The site on this target, a GH25 family lysozyme from Ruminococcus sp. 210702-SL.1.03, posed a problem of mixed chemistry. Its helices, strands and loops placed nonpolar and aromatic groups among charged ones, and covering the former risked stripping water from the latter. The binder was a 76-residue minibinder. All structures and changes in binding were computed, and none was checked by experiment.

Target sequence: MQIGYGRYAGQIDKTFARNYSECKKHGIPCGGYWFSYATTADEARAEAKCCIAAIKGKQFEYPIYFDVEGKSLVGKTGVSAMCKAFCEELEKAGYFAGIYMSR

Starting binder: QEAFFAIPYGNSPIMQERMAARTGLKVSTELFDRDDEPLLRVRIRDADGNVRERTLPLSDAAADPEVRLFIYRIAQ

The two are predicted to dock like this:
Amino acid sequence: MQIGYGRYAGQIDKTFARNYSECKKHGIPCGGYWFSYATTADEARAEAKCCIAAIKGKQFEYPIYFDVEGKSLVGKTGVSAMCKAFCEELEKAGYFAGIYMSR
Amino acid sequence: QEAFFAIPYGNSPIMQERMAARTGLKVSTELFDRDDEPLLRVRIRDADGNVRERTLPLSDAAADPEVRLFIYRIAQ
Repeated sequence: MQIGYGRYAGQIDKTFARNYSECKKHGIPCGGYWFSYATTADEARAEAKCCIAAIKGKQFEYPIYFDVEGKSLVGKTGVSAMCKAFCEELEKAGYFAGIYMSR
Repeated sequence: QEAFFAIPYGNSPIMQERMAARTGLKVSTELFDRDDEPLLRVRIRDADGNVRERTLPLSDAAADPEVRLFIYRIAQ
């Protein structure tokens, strides 16, 4: 399910709370993704902190994914640094982390 | 043709152990740059101790049979 997006507070997907509730109500394993607008590692780390704040106190059976599908990967060097920054913050907070992308 | 994929990021030892308890696999990943191209190194250790390691451009990871198999097992 989409949790939210971006690096500013309060940018939570309006369906997130309902979708999470439905997963837990029906015993459905859940995971989430954060849609990235980051262009630097520092921005990606800020996005991770916003994501962690949004999911505080919740439990996920699947990873929380850094959604970079809206980014061009061809010839870009900052993507690896952004992915590392986001995922490292999630792991420090105790969540499974992952990368969601397209070619 | 465009492909979508999700790769678990398992570089924390604690998170690696938790993932292994769930899937039977220990996965570690490393992201790094070579000549301004992001590369992914994925190491997968199964319950029998067999290790598979792949290093490939991050954009090509979606087509890799070993990465796709691991993603499938995570989705179980």

Each step swapped one or two binder residues in the baseline, the best design up to that point.

## Step 1: position 62

Alanine 62, in the binder's second helix, was changed to proline. Its contacts were uncertain because the starting design had no reliable placement on the target. The variant came out ahead in the prediction and became the baseline. Pro62 packed against target Met101, so its rigid, nonpolar ring may have helped seat the helix.

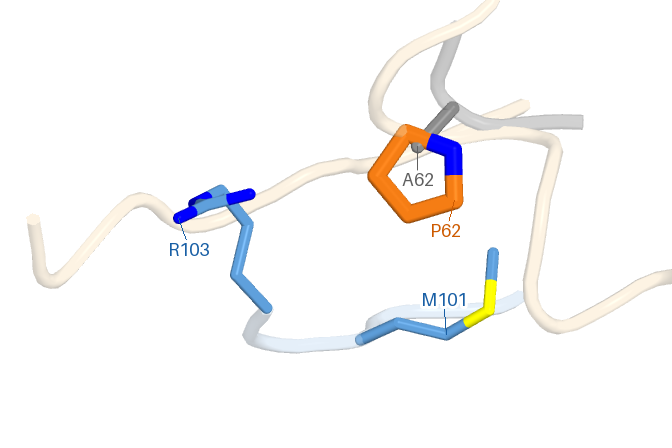
Alanine 62 to proline near target Met101 and Arg103, with the old side chain gray, the new one orange and target residues blue. Dashes in these pictures mark polar contacts in a single prediction; a bond that most other predictions lack is treated as absent in the text.

## Step 2: position 4

Phenylalanine 4, a loop residue resting on target Tyr100 and Ser102, was swapped to tyrosine. Predicted affinity was essentially unchanged, and the baseline stood. Tyr4 kept both contacts, suggesting that its hydroxyl added little. Elsewhere, binder Asn11 gained a backbone hydrogen bond to target Glu91, while binder Phe5 stopped packing on target Met101.

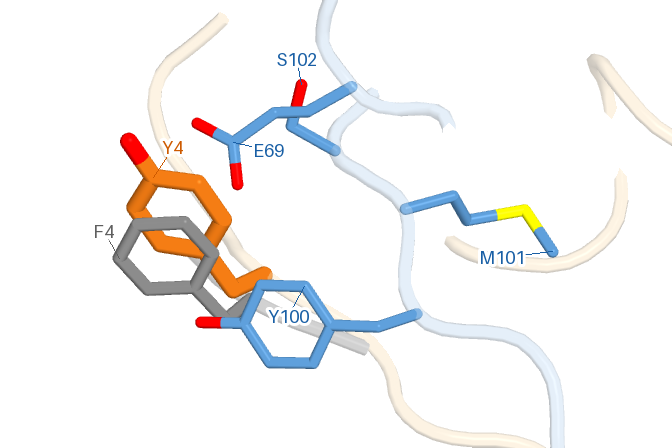
Phenylalanine 4 to tyrosine beside target Tyr100 and Ser102.

## Step 3: position 22

The swap of arginine 22 to tyrosine replaced a first-helix residue that hydrogen-bonded to the backbone of target Glu61. It was predicted to impair binding and was dropped. The variant could not be placed reliably, perhaps because tyrosine lacked the flexible reach of arginine's hydrogen-bond donors.

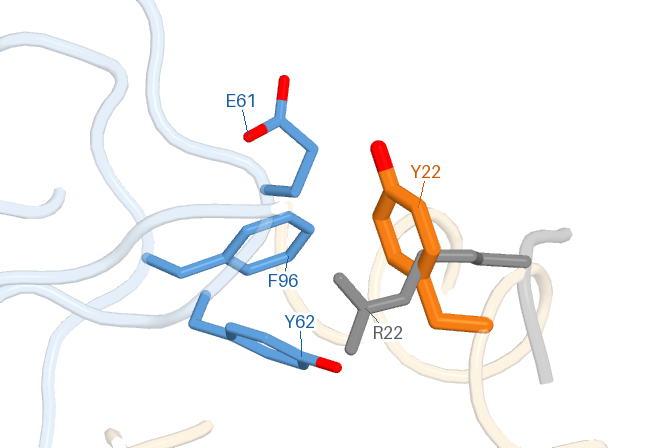
Arginine 22 to tyrosine, overlaid on the earlier pose near target Glu61, Tyr62 and Phe96.

## Step 4: position 10

Glycine 10, a loop residue that only grazed target Glu91, became alanine. This design outperformed the baseline in silico and replaced it. Ala10 remained marginal to Glu91, but binder Asn11 gained a backbone hydrogen bond to that glutamate, and binder Leu31 left target Ser80. The same bond had appeared without net benefit in step 2, so reduced loop flexibility may also have contributed.

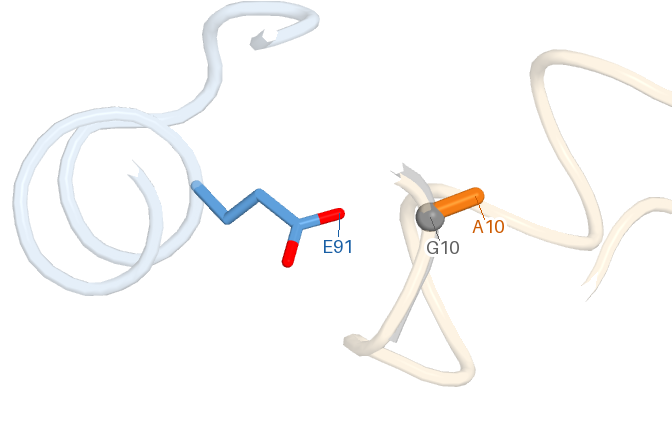
Glycine 10 to alanine next to target Glu91.

## Step 5: positions 36 and 38

Aspartate 36 to serine was combined with proline 38 to phenylalanine. Asp36, in a loop, packed on target Gly75 and Lys76 and shared a backbone hydrogen bond with Gly75; Pro38, in the third strand, lay against target Leu73, Val79 and Ser80. Predicted affinity fell, and neither swap was kept.

Ser36 only brushed target Thr77, and Phe38 retained only Ser80. Binder Asp33 also lost its hydrogen bond to Ser80, among other shifts. The fit along this target loop and helix had apparently loosened, though neither swap could be blamed alone.

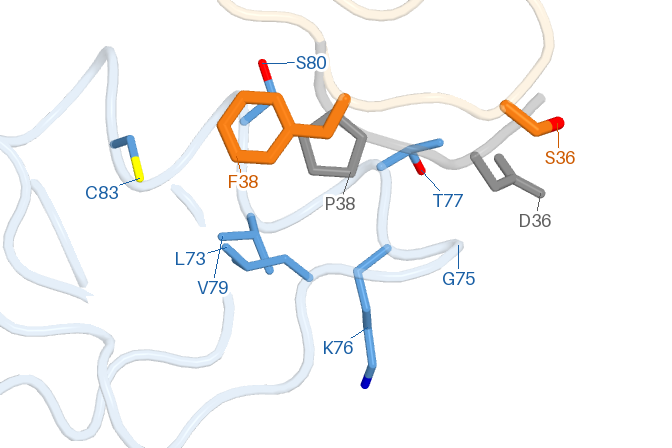
Aspartate 36 to serine and proline 38 to phenylalanine near target Leu73, Gly75, Lys76, Val79 and Ser80.

## Step 6: positions 15 and 68

This step paired methionine 15 to arginine with arginine 68 to alanine. Met15, in the first helix, packed on target Glu91, Gly94, Tyr95 and Phe96, whereas Arg68, in the third, had no consistent partner. The pair came out far behind in the prediction and was discarded. No dependable pose remained. Placing a charge in Met15's partly aromatic niche was a plausible cause, but was not tested separately.

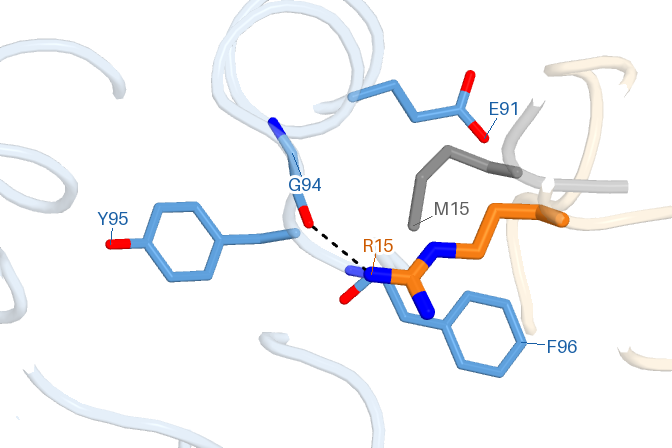
Methionine 15 to arginine among target Glu91, Gly94, Tyr95 and Phe96.

## Step 7: position 5

Phenylalanine 5 to glutamate altered a first-strand residue that both packed on target Met101 and hydrogen-bonded to it, backbone to backbone. Predicted binding stayed about level, so the baseline was retained. Glu5 kept the hydrogen bond but not the packing, and binder Ser59 and Pro62 lost contact with target Leu73 and Arg103, respectively. The backbone pairing seemed to matter more than the ring.

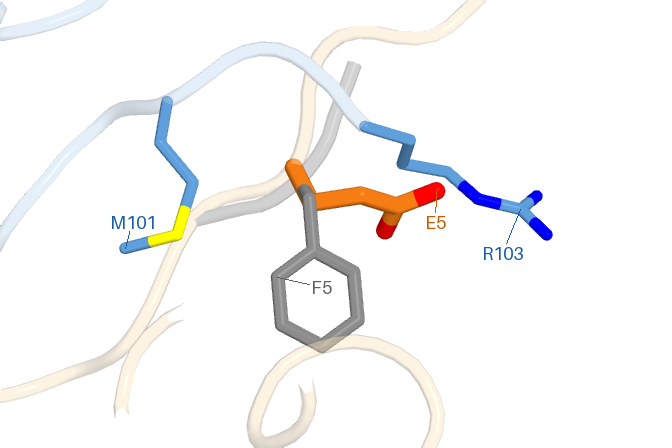
Phenylalanine 5 to glutamate beside target Met101 and Arg103.

## Step 8: position 33

Aspartate 33, which hydrogen-bonded to target Ser80 from the second strand, was changed to tyrosine. The variant underperformed severely in silico and was set aside. Its placement became uncertain, possibly because a bulky ring could not fit where a short polar group had met the target helix.

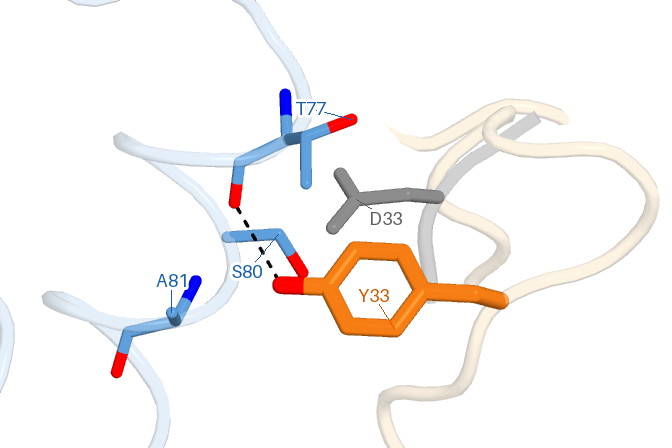
Aspartate 33 to tyrosine near target Thr77, Ser80 and Ala81.

## Step 9: positions 2 and 4

Glutamate 2 to glycine and phenylalanine 4 to glycine were applied together in the N-terminal loop. Glu2 sat near the like charge of target Glu69, and Phe4 packed on target Tyr100. Predicted affinity rose, and both swaps entered the baseline.

Gly2 lightly touched Tyr100, while the backbones of binder Gly4 and Gln1 each formed a hydrogen bond to it. Relief of charge repulsion and a closer backbone approach could both have helped; their shares were not separated.

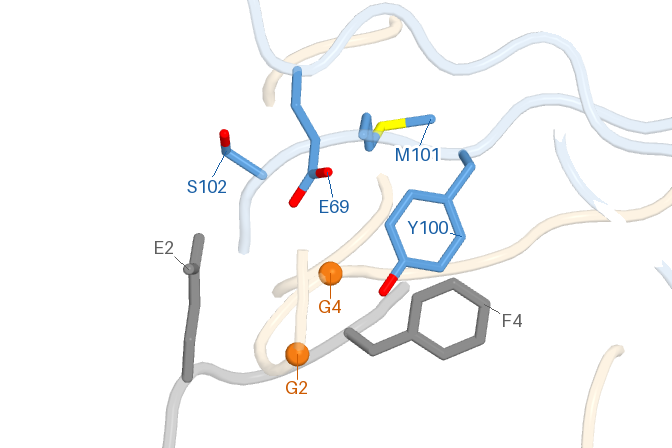
Glutamate 2 to glycine and phenylalanine 4 to glycine near target Glu69 and Tyr100.

## Step 10: position 10

Alanine 10, at the edge of target Glu91, was swapped to aspartate. Predicted affinity dropped sharply, and alanine stayed. Asp10 put a negative charge close to Glu91, and the likely repulsion apparently outweighed the renewed packing of binder Phe5 on target Met101.

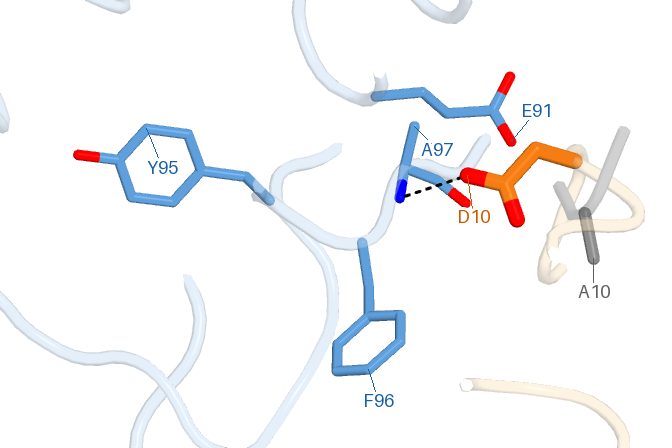
Aspartate replacing alanine 10 near target Glu91, Tyr95, Phe96 and Ala97.

## Step 11: positions 31 and 70

Leucine 31 to valine accompanied phenylalanine 70 to methionine. Leu31, in the second strand, packed on target Cys83, Lys84 and Ile99; Phe70, in the third helix, had no regular target contact. The combination was predicted to improve binding and was carried forward.

Val31 packed on target Ser80 and Cys83, while Met70 likewise had no steady partner. Binder Phe5 regained target Met101, and binder Pro38 left target Leu73. Valine's compact shape and preference for strands may have suited the site, but an indirect effect of Met70 could not be excluded.

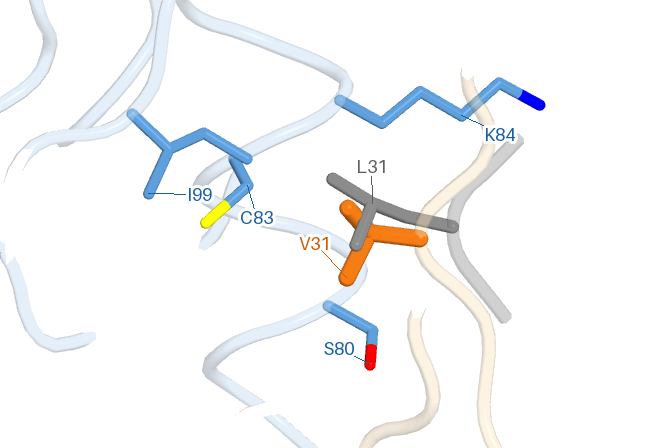
Leucine 31 to valine among target Ser80, Cys83, Lys84 and Ile99.

## Step 12: position 31

Valine 31, lying against target Ser80 and Cys83, became asparagine. The design fell far behind in the prediction and was not adopted. Asn31 kept Ser80 but lost Cys83, and binder Phe5 again lost its packing on target Met101. Since the two side chains were similar in size, the polar amide was probably a poor match for the nonpolar surface of Cys83.

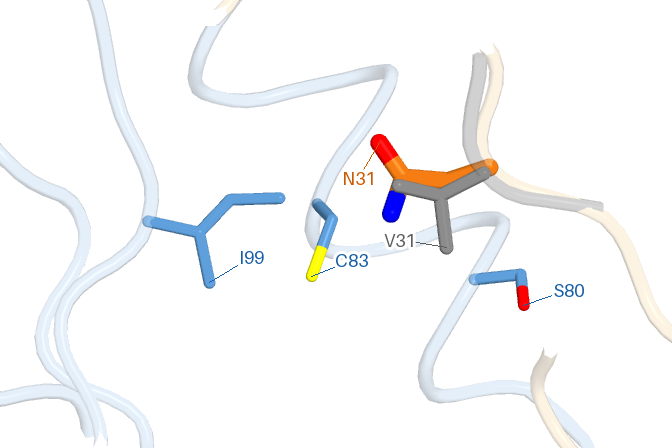
Valine 31 to asparagine near target Ser80, Cys83 and Ile99.

## Step 13: positions 1 and 5

The swaps were glutamine 1 to aspartate and phenylalanine 5 to tyrosine. Gln1 skimmed target Asp67, Glu69 and Tyr100, while Phe5 made its packing contact and backbone bond with target Met101. Together they underperformed in silico, leaving the baseline unchanged.

Asp1 grazed only Tyr100. Tyr5 kept the backbone bond but traded packing on Met101 for packing and a hydrogen bond with target Arg103, which binder Pro62 no longer touched. Either this rearrangement or an added acid near the target's carboxylates might have been responsible.

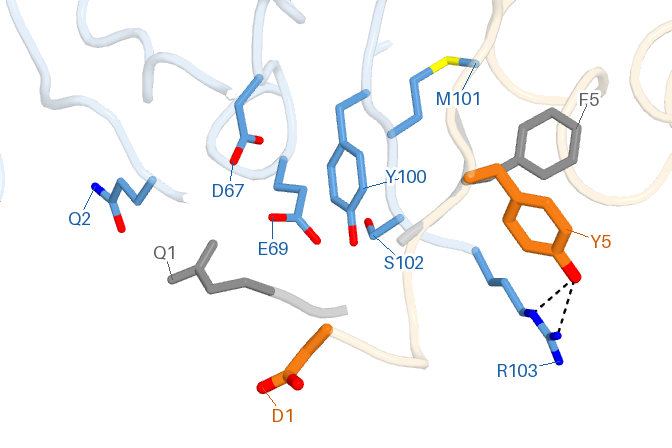
Glutamine 1 to aspartate and phenylalanine 5 to tyrosine near target Asp67, Glu69, Tyr100, Met101 and Arg103.

## Step 14: position 58

Leucine 58 to glycine removed a second-helix side chain that packed on target Leu73 and Met101. The swap was predicted to impair binding greatly and was rejected. Gly58 scarcely reached Met101, and binder Ser59 and Pro62 lost Leu73 and Met101, respectively. New contacts, including binder Ile74 on target Pro63, suggested that the binder had shifted after losing a hydrophobic anchor.

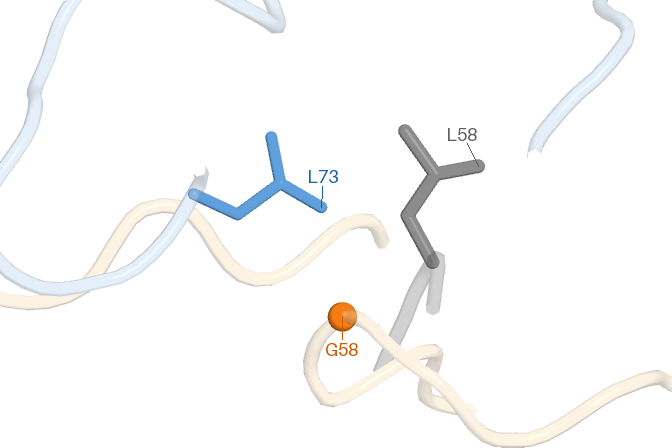
Leucine 58 to glycine near target Leu73, with the old binder overlaid on the new pose.

## Step 15: positions 6 and 31

Alanine 6 to phenylalanine was joined by valine 31 to glutamate. Ala6, in the first strand, packed on target Tyr65, and Val31 on target Ser80 and Cys83. Predicted affinity fell steeply, and both were discarded. The model yielded no trustworthy pose. Crowding at position 6 or a buried charge at 31 could have explained this, the latter agreeing with step 12.

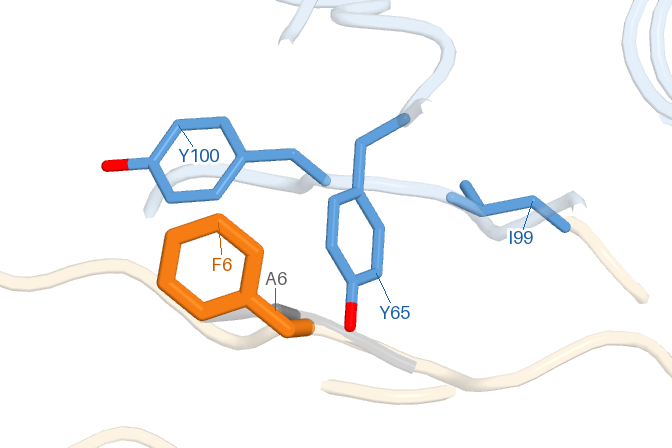
Alanine 6 to phenylalanine near target Tyr65, Ile99 and Tyr100.

## Step 16: positions 5 and 33

This step combined phenylalanine 5 to threonine with aspartate 33 to serine. Phe5 packed on and backbone-paired with target Met101, and Asp33 hydrogen-bonded to target Ser80. The variant came out behind in the prediction, so the baseline held.

Both hydrogen bonds survived, and binder Ala6 gained contact with target Tyr100, but Thr5 did not pack on Met101. Because losing that packing had been tolerated in step 7, the contacts did not clearly explain the decline.

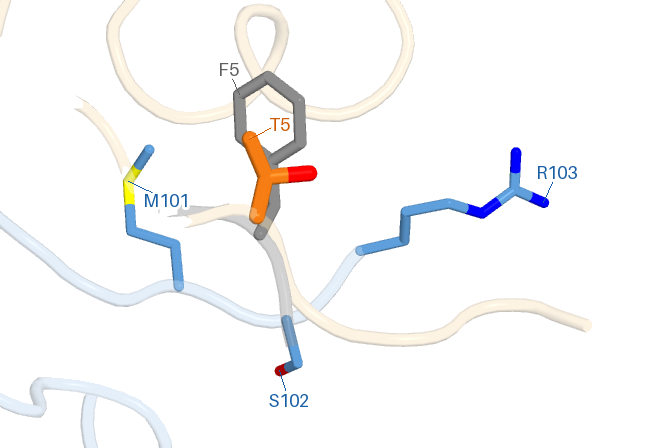
Phenylalanine 5 to threonine beside target Met101, Ser102 and Arg103.

## Step 17: position 10

Alanine 10, still in marginal contact with target Glu91, was returned to glycine. The reversion underperformed by a wide margin in silico and was not kept. Gly10 grazed Glu91 just as alanine had, so contacts offered no explanation. As in step 4, the result was consistent with alanine restraining the loop.

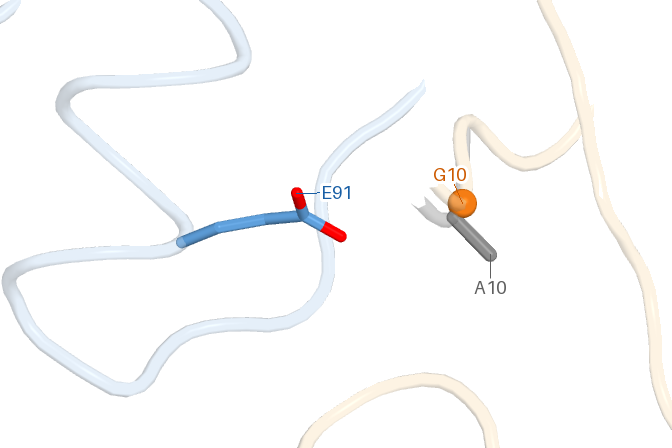
Alanine 10 to glycine next to target Glu91.

## Step 18: position 58

Leucine 58, seated on target Leu73 and Met101, was swapped to tryptophan. Predicted affinity fell, and leucine remained. Trp58 kept both partners and added target Ile99, but binder Ser59 left Leu73 and binder Arg22 lost its bond to the backbone of target Glu61. The larger ring probably pushed other parts of the interface out of position.

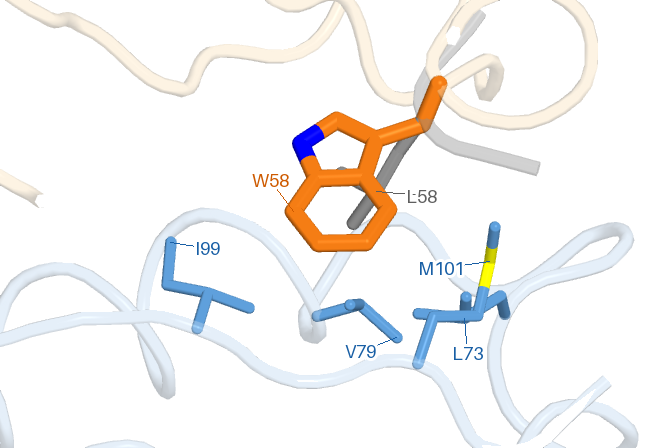
Leucine 58 to tryptophan among target Leu73, Val79, Ile99 and Met101.

## The final design

The best design was the baseline set in step 11, carrying Gly2, Gly4, Ala10, Val31, Pro62 and Met70. It came out far ahead of the start in the prediction, with a confidently modelled interface.

Final binder: QGAGFAIPYANSPIMQERMAARTGLKVSTEVFDRDDEPLLRVRIRDADGNVRERTLPLSDAPADPEVRLMIYRIAQ

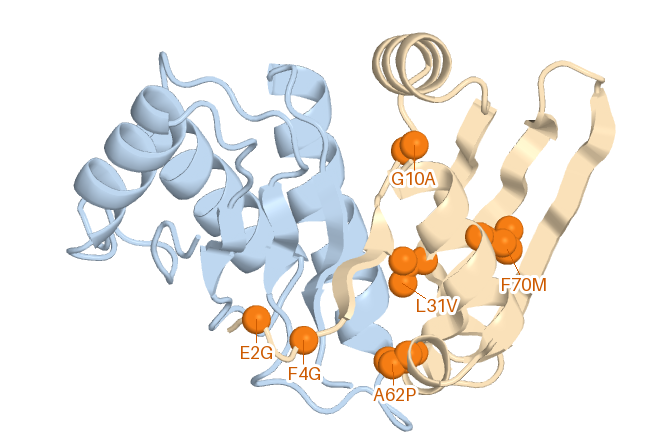
The final complex, with the target pale blue, the binder pale orange and side chains differing from the start shown as orange spheres.

## What the target favored

The predictions favored a backbone-paired core, with binder Phe5, Ile7 and Tyr9 hydrogen-bonded to target Met101, Ile99 and Ala97. The side chain at position 5 had some latitude. Around this core they favored nonpolar groups of fitted size: leucine at 58 on target Leu73 and Met101, proline at 62 on Met101, and valine at 31 on target Cys83. Binder Met15 on target Phe96 and Ala6 on target Tyr65 also stayed, although each was changed only in a pair.

At the margins, the predictions favored arginine at 22 for the backbone of target Glu61, aspartate at 33 for target Ser80, alanine at 10, and glycines at 2 and 4, taken together. They disfavored an acid beside target Glu91 and possibly Glu69, polar groups at 31, tyrosine at 22 or 33, glycine at 10, and either emptying or overfilling position 58.